# Reading mutations in a minibinder for a PRC-barrel protein

The target is a PRC-barrel domain-containing protein from Cuniculiplasma.

Target sequence: MNYIAMTLKRLKKVSGKSIATSDGRIVGRIVDFITDEGTGSIMEILAVPAPGKIENLKKDMDGRYIIPYSIVRPGQDFLVVDAEKLRRLK

Starting minibinder sequence: SELEYLEEILREARRYLEELKSNVLEGEGENWKDERKEIKARIREAKEEVKSLKVSKKYEKEKRKILRLIKRILKTADELIELFQ

A model of the two together, with the target as the first chain:
Amino acid sequence: MNYIAMTLKRLKKVSGKSIATSDGRIVGRIVDFITDEGTGSIMEILAVPAPGKIENLKKDMDGRYIIPYSIVRPGQDFLVVDAEKLRRLK
Amino acid sequence: SELEYLEEILREARRYLEELKSNVLEGEGENWKDERKEIKARIREAKEEVKSLKVSKKYEKEKRKILRLIKRILKTADELIELFQ
């Protein structure tokens, strides 16, 4: 593999994993995790919004969604926000 | 002191967790699975070092507290890997 191909692979891998609702709506792209300082437990996920509005999610000062970790689970290609738990946030 | 050493091991475990967090968010290289395993292994080594360390009786409670914290850190590492595998 030549240097240019390796560099392009690295650039492709810089993009974060996407996050979507369990009912098929794209929420955004994951850019950070908020963790408890002492235990390291994941508290919230920060995501740059995709086009469209997702109900009941707060945004930070930079416009990123703040997603409670308790409503998220792994998926094959996406992290998945449980749509029922999302509707129950307020 | 024994307490300072325990606290250093905990700080190392926390640093490795932050490295893992960056790794899963950035998705580096074709060897990303091996890198994640290596970072997790370093956290596990920190846990085992605390577990095996013999300390004065007055520090046994702090040793148990730090061991619990590193176990929680290792659980978070497992969760990050699971989320991004």
């Amino acid at each position: 593999m030549n240097y240019i191909a390796m560099t392009l692979k690295r650039l492709k891998k810089v993009s974060g994993k996407s996050i979507a609702t369990s009912d098929g709506r794209i929420v955004g792209r994951i850019v950070d995790f908020i963790t408890d300082e002492g235990t390291g437990s994941i508290m919230e996920i920060l995501a740059v919004p995709a086009p469209g509005k997702i109900e009941n999610l707060k945004k930070d000062m930079d416009g990123r969604y703040i997603i409670p970790y308790s409503i998220v689970r792994p998926g094959q290609d996406f992290l998945v926000v449980d749509a029922e738990k999302l509707r129950r946030l307020k | 002191s024994e307490l300072e050493y325990l606290e250093e091991i905990l700080r190392e475990a926390r640093r490795y967790l932050e490295e893992l967090k960056s790794n899963v968010l950035e998705g580096e290289g074709e060897n990303w699975k091996d890198e994640r395993k290596e970072i997790k292994a370093r956290i596990r080594e920190a846990k085992e070092e605390v577990k095996s360390l013999k300390v004065s009786k007055k520090y046994e409670k702090e040793k148990r507290k730090i061991l619990r914290l590193i176990k929680r850190i290792l659980k978070t590492a497992d969760e990050l890997i699971e989320l991004f595998q």

Every structure and effect described here comes from computational prediction of the binding interface, not from measurement.

## 1. R72G

What happens when Arg72, in the binder's third helix, loses its side chain?

Prediction: The effect is positive. Arg72 rests against the target's loop residue Thr39, whereas glycine only grazes Thr39 and Gly40. In the first helix, Leu25 trades target Asp32 for Ile30, Arg14 loses its hydrogen bond to the target's Gly38 backbone, and Leu17 leaves Gly40. Removing a bulky side chain may let the helices settle more comfortably. This candidate becomes the parent sequence, on which further mutations are made.

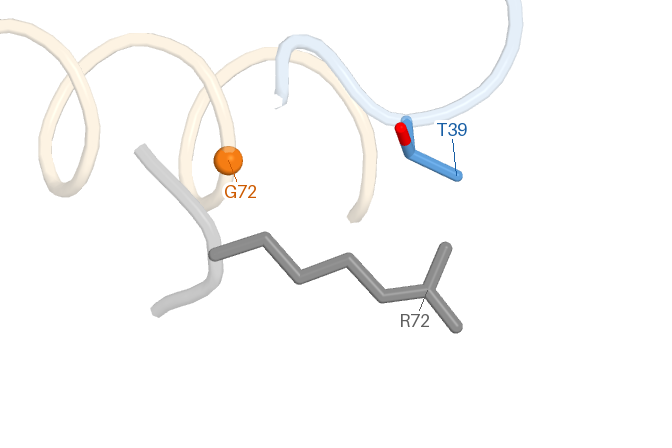
R72G near target Thr39, with the old side chain in gray, the new residue in orange and the target in blue. The close-ups each come from a single predicted structure, whose polar contacts are dashed; the text counts only contacts that most of the models share.

## 2. Y16L

Can leucine replace Tyr16 in the binder's first helix?

Prediction: Binding is predicted to be weaker. Neither residue touches the target consistently, so contacts do not explain the loss. Tyrosine may help support the binder's own fold.

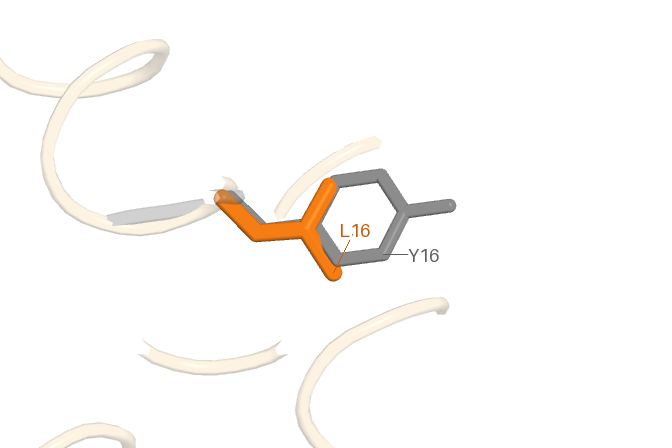
Y16L, with the old binder overlaid on the new pose and no target residue near enough to draw.

## 3. K21R

Is arginine interchangeable with Lys21 in the first helix?

Prediction: This candidate is predicted to bind much more weakly. Lys21 lies against the target's strand residue Phe33 and hydrogen-bonds to its backbone. Arginine gives up both interactions for a salt bridge with target Asp32, which binder Leu25 now also touches. The positive charge survives, so lysine's particular fit seems to matter more than charge alone.

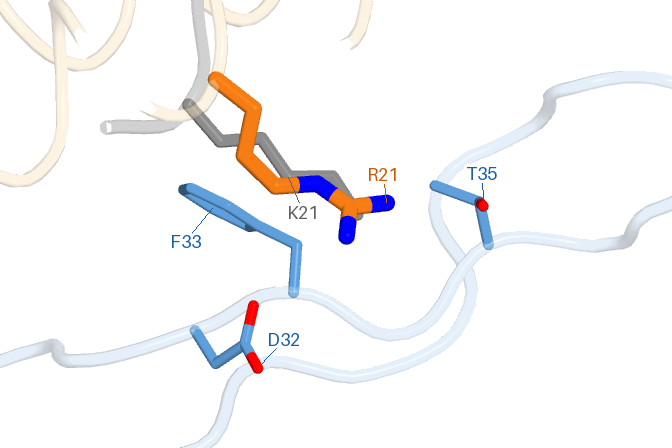
K21R beside target Asp32, Phe33 and Thr35.

## 4. K21L

Would a hydrophobic leucine suit position 21?

Prediction: The mutation is predicted to be severely damaging. The binder no longer has a reliable modelled placement, so its contacts cannot be interpreted. Leucine's side chain cannot donate lysine's hydrogen bond to the target's Phe33 backbone, a plausible cause of the loss.

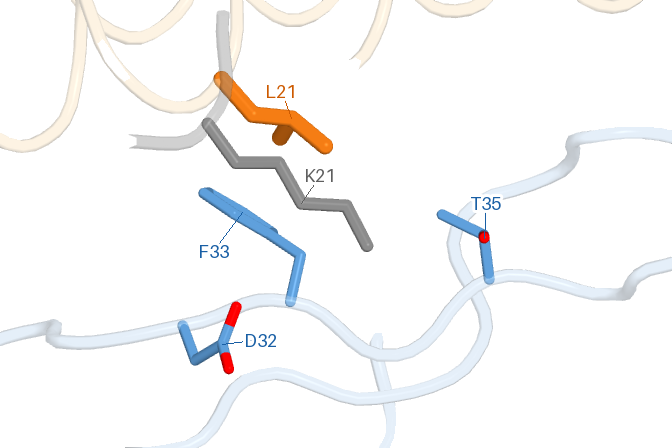
K21L with target Asp32, Phe33 and Thr35.

## 5. G27I

What does isoleucine do in place of Gly27, in the loop after the binder's first helix?

Prediction: Its predicted effect is negative. Glycine just brushes target Lys17, while isoleucine makes a hydrophobic contact with target Val14. That contact may not repay the cost of restricting a loop, since glycine allows backbone angles that branched residues resist.

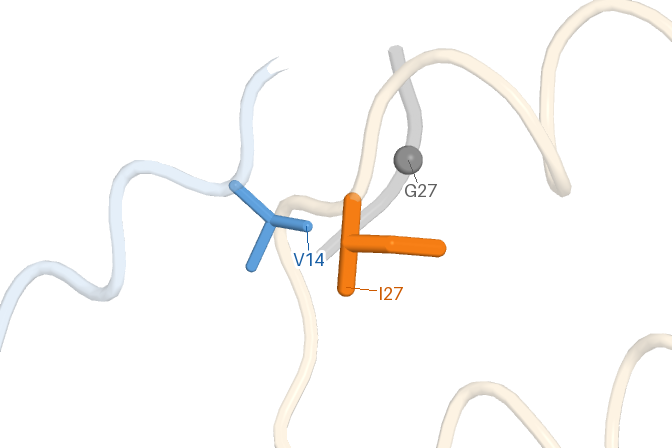
G27I next to target Val14.

## 6. G27L

Does leucine, which branches farther from the backbone, behave differently at position 27?

Prediction: Here too, predicted binding is weaker than the parent's. Leucine exchanges glycine's faint contact with target Lys17 for an equally faint one with Ser15. Both substitutions are consistent with a loop that needs a small, flexible residue.

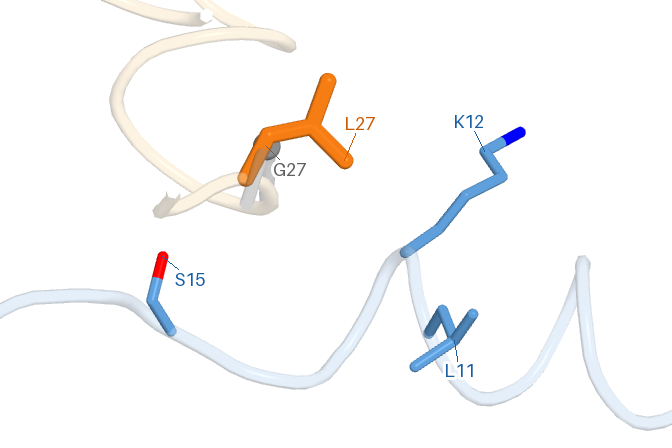
G27L near target Leu11, Lys12 and Ser15, with the old binder overlaid on the new pose.

## 7. F84Q

How does glutamine fare in place of Phe84, near the end of the third helix?

Prediction: The predicted effect is strongly negative. The binder's Phe84 sits against the target's Phe33, pairing aromatic rings. Glutamine loses that contact and only skims target Lys17. A polar amide is probably a poor cover for this hydrophobic surface.

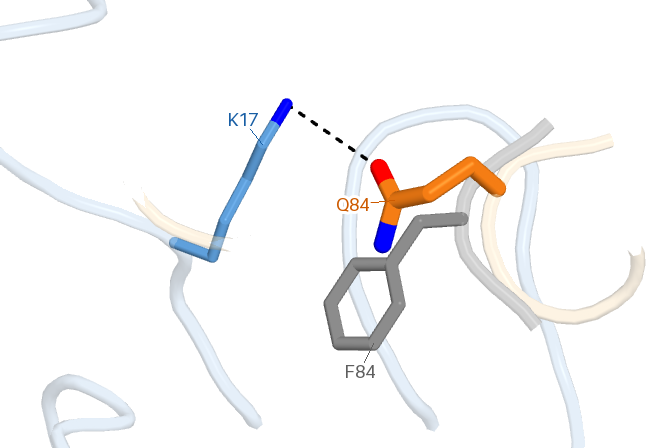
F84Q near target Lys17, with the old binder overlaid on the new pose.

## 8. K21H

Can histidine, with its nitrogen-containing ring, stand in for Lys21?

Prediction: Predicted binding becomes far weaker. Histidine still touches target Phe33 but lacks the backbone hydrogen bond. The binder repositions: Leu25 leaves target Val31, Arg14 bonds to the target's Gly38 backbone, and Leu17 and Thr76 meet Gly40. These gains do not compensate. Together with arginine and leucine, this suggests that lysine's reach to the Phe33 backbone is key.

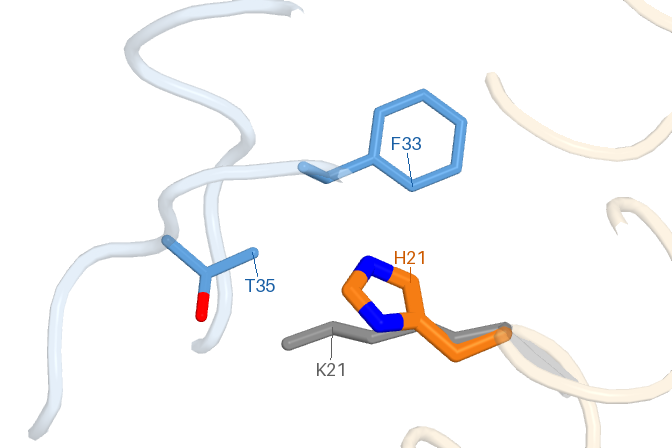
K21H beside target Phe33 and Thr35, with the old binder overlaid on the new pose.

## 9. E28M

What follows from exchanging Glu28, in the binder's loop, for methionine?

Prediction: The candidate is predicted to bind more weakly. Glutamate makes glancing contact with target Lys13, whereas methionine lies against Lys12 and the binder sits differently. An acidic side chain may suit this lysine-rich stretch better than a neutral one.

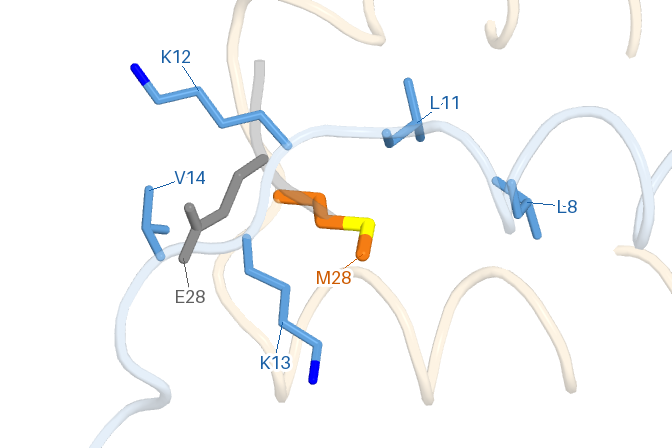
E28M with target Leu8, Leu11, Lys12, Lys13 and Val14, the old binder overlaid on the new pose.

## 10. F84N

How does a shorter amide, asparagine, perform at position 84?

Prediction: It is predicted to be highly damaging. Asparagine contacts target Lys17 instead of Phe33. Neighboring binder Leu83 picks up Phe33 but lets go of target Tyr69. As with glutamine, a polar group appears unable to do the aromatic ring's work.

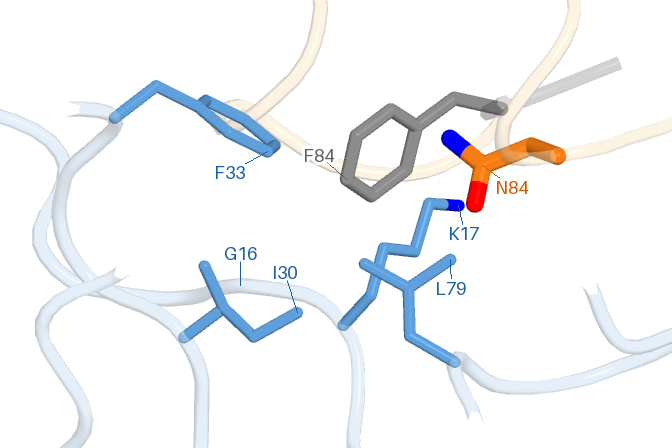
F84N among target Gly16, Lys17, Ile30, Phe33 and Leu79.

## 11. L83V

Can Leu83, in the third helix, be shortened to valine?

Prediction: The predicted effect is sharply negative. Leucine spans the target's Tyr69, Pro74 and Leu79. Of these, valine reaches only Leu79, although its backbone gains a hydrogen bond to target Lys17. This patch seems to require length as well as hydrophobicity, and valine is also less favorable in helices.

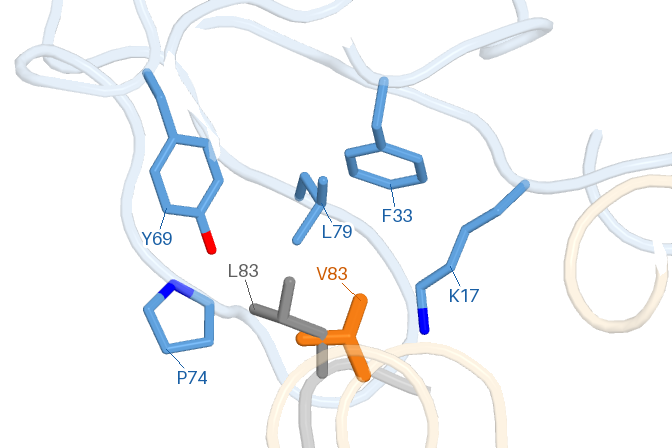
L83V among target Lys17, Phe33, Tyr69, Pro74 and Leu79.

## 12. L80F

What if Leu80, about a helical turn earlier, grows into phenylalanine?

Prediction: Much weaker binding is predicted. Both residues contact target Phe33 and Ile42, but with phenylalanine the binder moves on the target. The larger, rigid ring probably crowds a space that leucine already fills. Keeping the same partners does not guarantee the same fit.

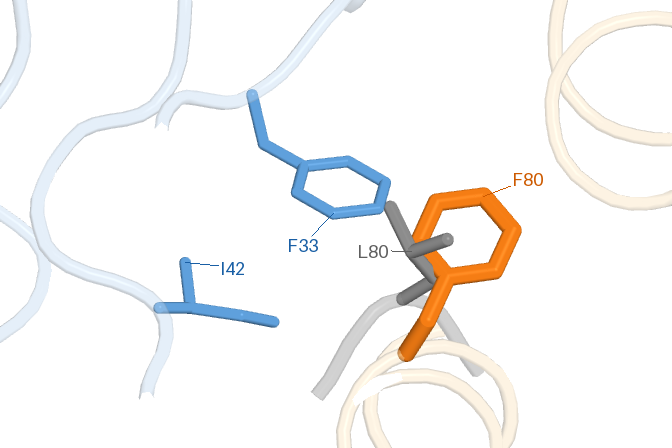
L80F against target Phe33 and Ile42, with the old binder overlaid on the new pose.

## 13. F84G

What is the result of removing the Phe84 side chain altogether?

Prediction: Predicted binding is weaker, though the loss is smaller than with either amide. Glycine has no lasting target contact, and the binder changes position. Its Arg14 moves from the target's Glu37 backbone to Gly38, Leu17 meets Gly40, and Leu25 leaves Ile30. Every replacement at 84 loses the contact with target Phe33, but a gap may cost less than a polar group beside a hydrophobic surface.

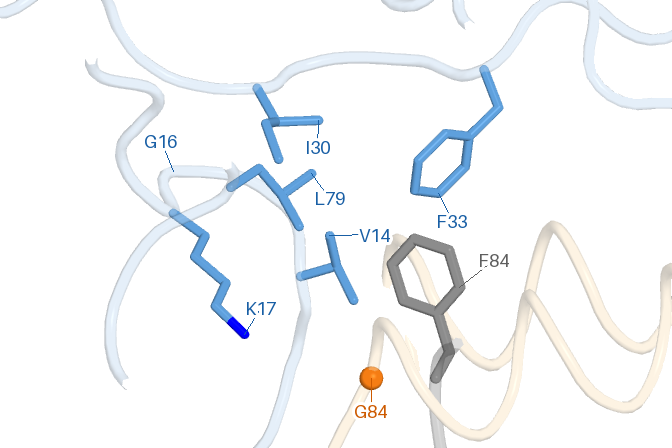
F84G with target Val14, Gly16, Lys17, Ile30, Phe33 and Leu79.

## 14. L69F

How does phenylalanine compare with Leu69 in the third helix?

Prediction: The mutation is predicted to be tolerated, with essentially no change. Leucine touches the target's loop at Gly38 and Thr39, and phenylalanine extends this to Glu37 and Gly40. Binder Ile73 also reaches Gly40, while Arg14 loses its hydrogen bond to the Glu37 backbone. Gains and losses may cancel. The parent sequence still carries only R72G.

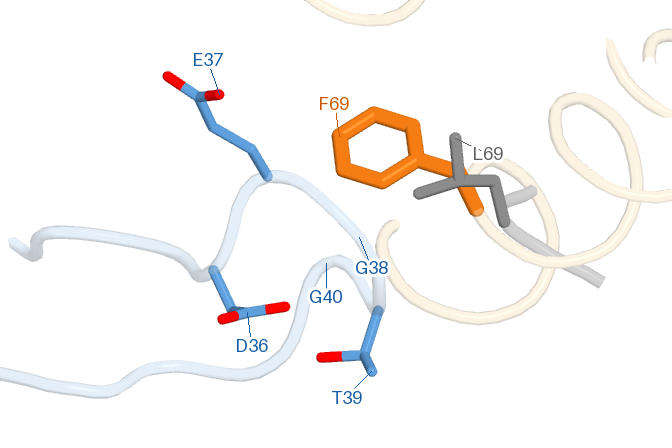
L69F along target Asp36, Glu37, Gly38, Thr39 and Gly40.

## 15. T76S

What happens when Thr76, in the third helix, gives up a methyl group to become serine?

Prediction: The candidate is predicted to bind more tightly. Threonine hydrogen-bonds to the target's Gly40 backbone and rests against Ile42. Serine keeps both interactions and adds a hydrogen bond to the Ile42 backbone. Without the methyl, the hydroxyl may be freer to align with this loop. R72G/T76S becomes the parent sequence.

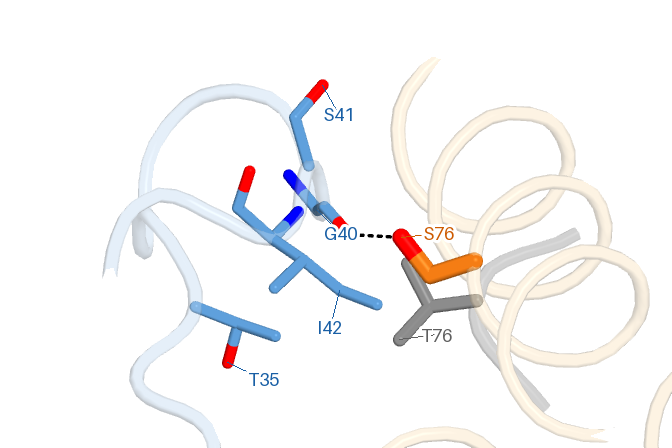
T76S beside target Thr35, Gly40, Ser41 and Ile42.

## 16. S76G

What about trimming position 76 further, to glycine?

Prediction: The effect is predicted to be negative. Serine's interactions with target Ile42 disappear, leaving a backbone-to-backbone hydrogen bond with Gly40. Elsewhere, binder Lys21 forms a salt bridge with target Asp32, Val24 meets Phe33, and Glu79 trades its hydrogen bond to Tyr69 for contact with Ser41. Binder Arg14 loses its bond to Glu37, and Leu69 leaves Thr39. Serine's advantage therefore seems to depend on its hydroxyl as well as its small size.

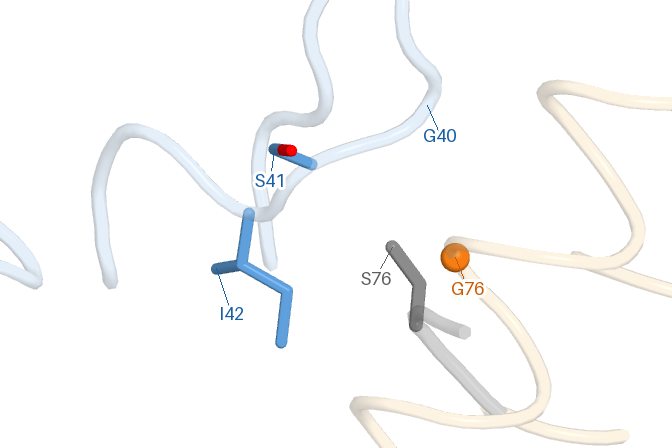
S76G beside target Gly40, Ser41 and Ile42.

## 17. V24Y

How does tyrosine fare in place of Val24 in the first helix?

Prediction: This candidate is predicted to bind far more weakly. Valine only skims target Lys17 and Phe33, while tyrosine presses against both. Binder Phe84 loses its contact with Phe33, which Leu83 now touches. The new ring appears to compete with Phe84 for the same surface.

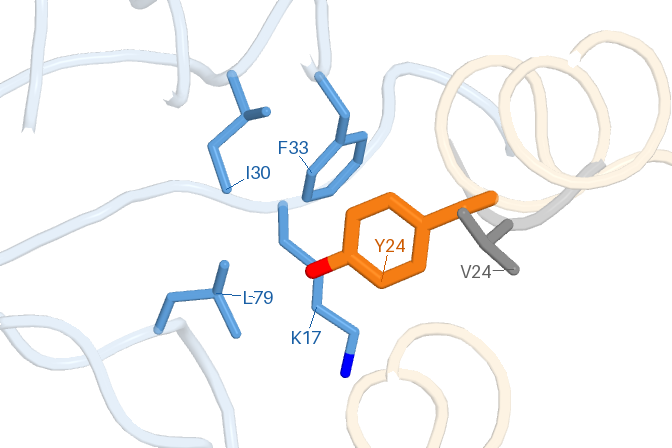
V24Y among target Lys17, Ile30, Phe33 and Leu79.

## What the predictions favor

The best design is R72G/T76S. It has a confidently modelled interface and is predicted to bind much more tightly than the starting minibinder.

Final sequence: SELEYLEEILREARRYLEELKSNVLEGEGENWKDERKEIKARIREAKEEVKSLKVSKKYEKEKRKILRLIKGILKSADELIELFQ

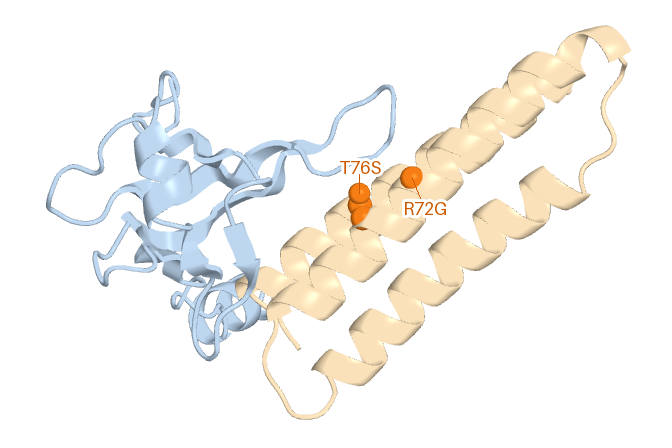
The final complex, with the target in pale blue, the binder in pale orange and the mutated residues as orange spheres.

The predictions favor a closely fitted hydrophobic cluster around the target's Phe33. On the binder, that means leucine at 80 against target Phe33 and Ile42, leucine at 83 across Tyr69, Pro74 and Leu79, and phenylalanine at 84 against Lys17, Phe33 and Leu79. Binder Leu25, never mutated here, extends the cluster to target Ile30 and Val31.

Hydrogen bonds to the target's backbone appear to anchor this cluster. Binder position 21 favors lysine, which reaches Phe33, and position 76 favors serine, which reaches Gly40 and Ile42. Near the target's Thr39, glycine is preferred to arginine at binder position 72, while 69 accepts leucine or phenylalanine. The binder's loop favors flexible Gly27 and acidic Glu28, which in the final model forms a salt bridge with target Lys13 and a hydrogen bond with Ser15.

The predictions argue against aromatic bulk at binder positions 24 and 80, shortening Leu83, amides or glycine at 84, and replacing Lys21, even with arginine. Tyr16 is also preferred to leucine despite lying outside the interface. Throughout, the models favor side chains that fit their sites, and an added contact is no assurance of stronger predicted binding.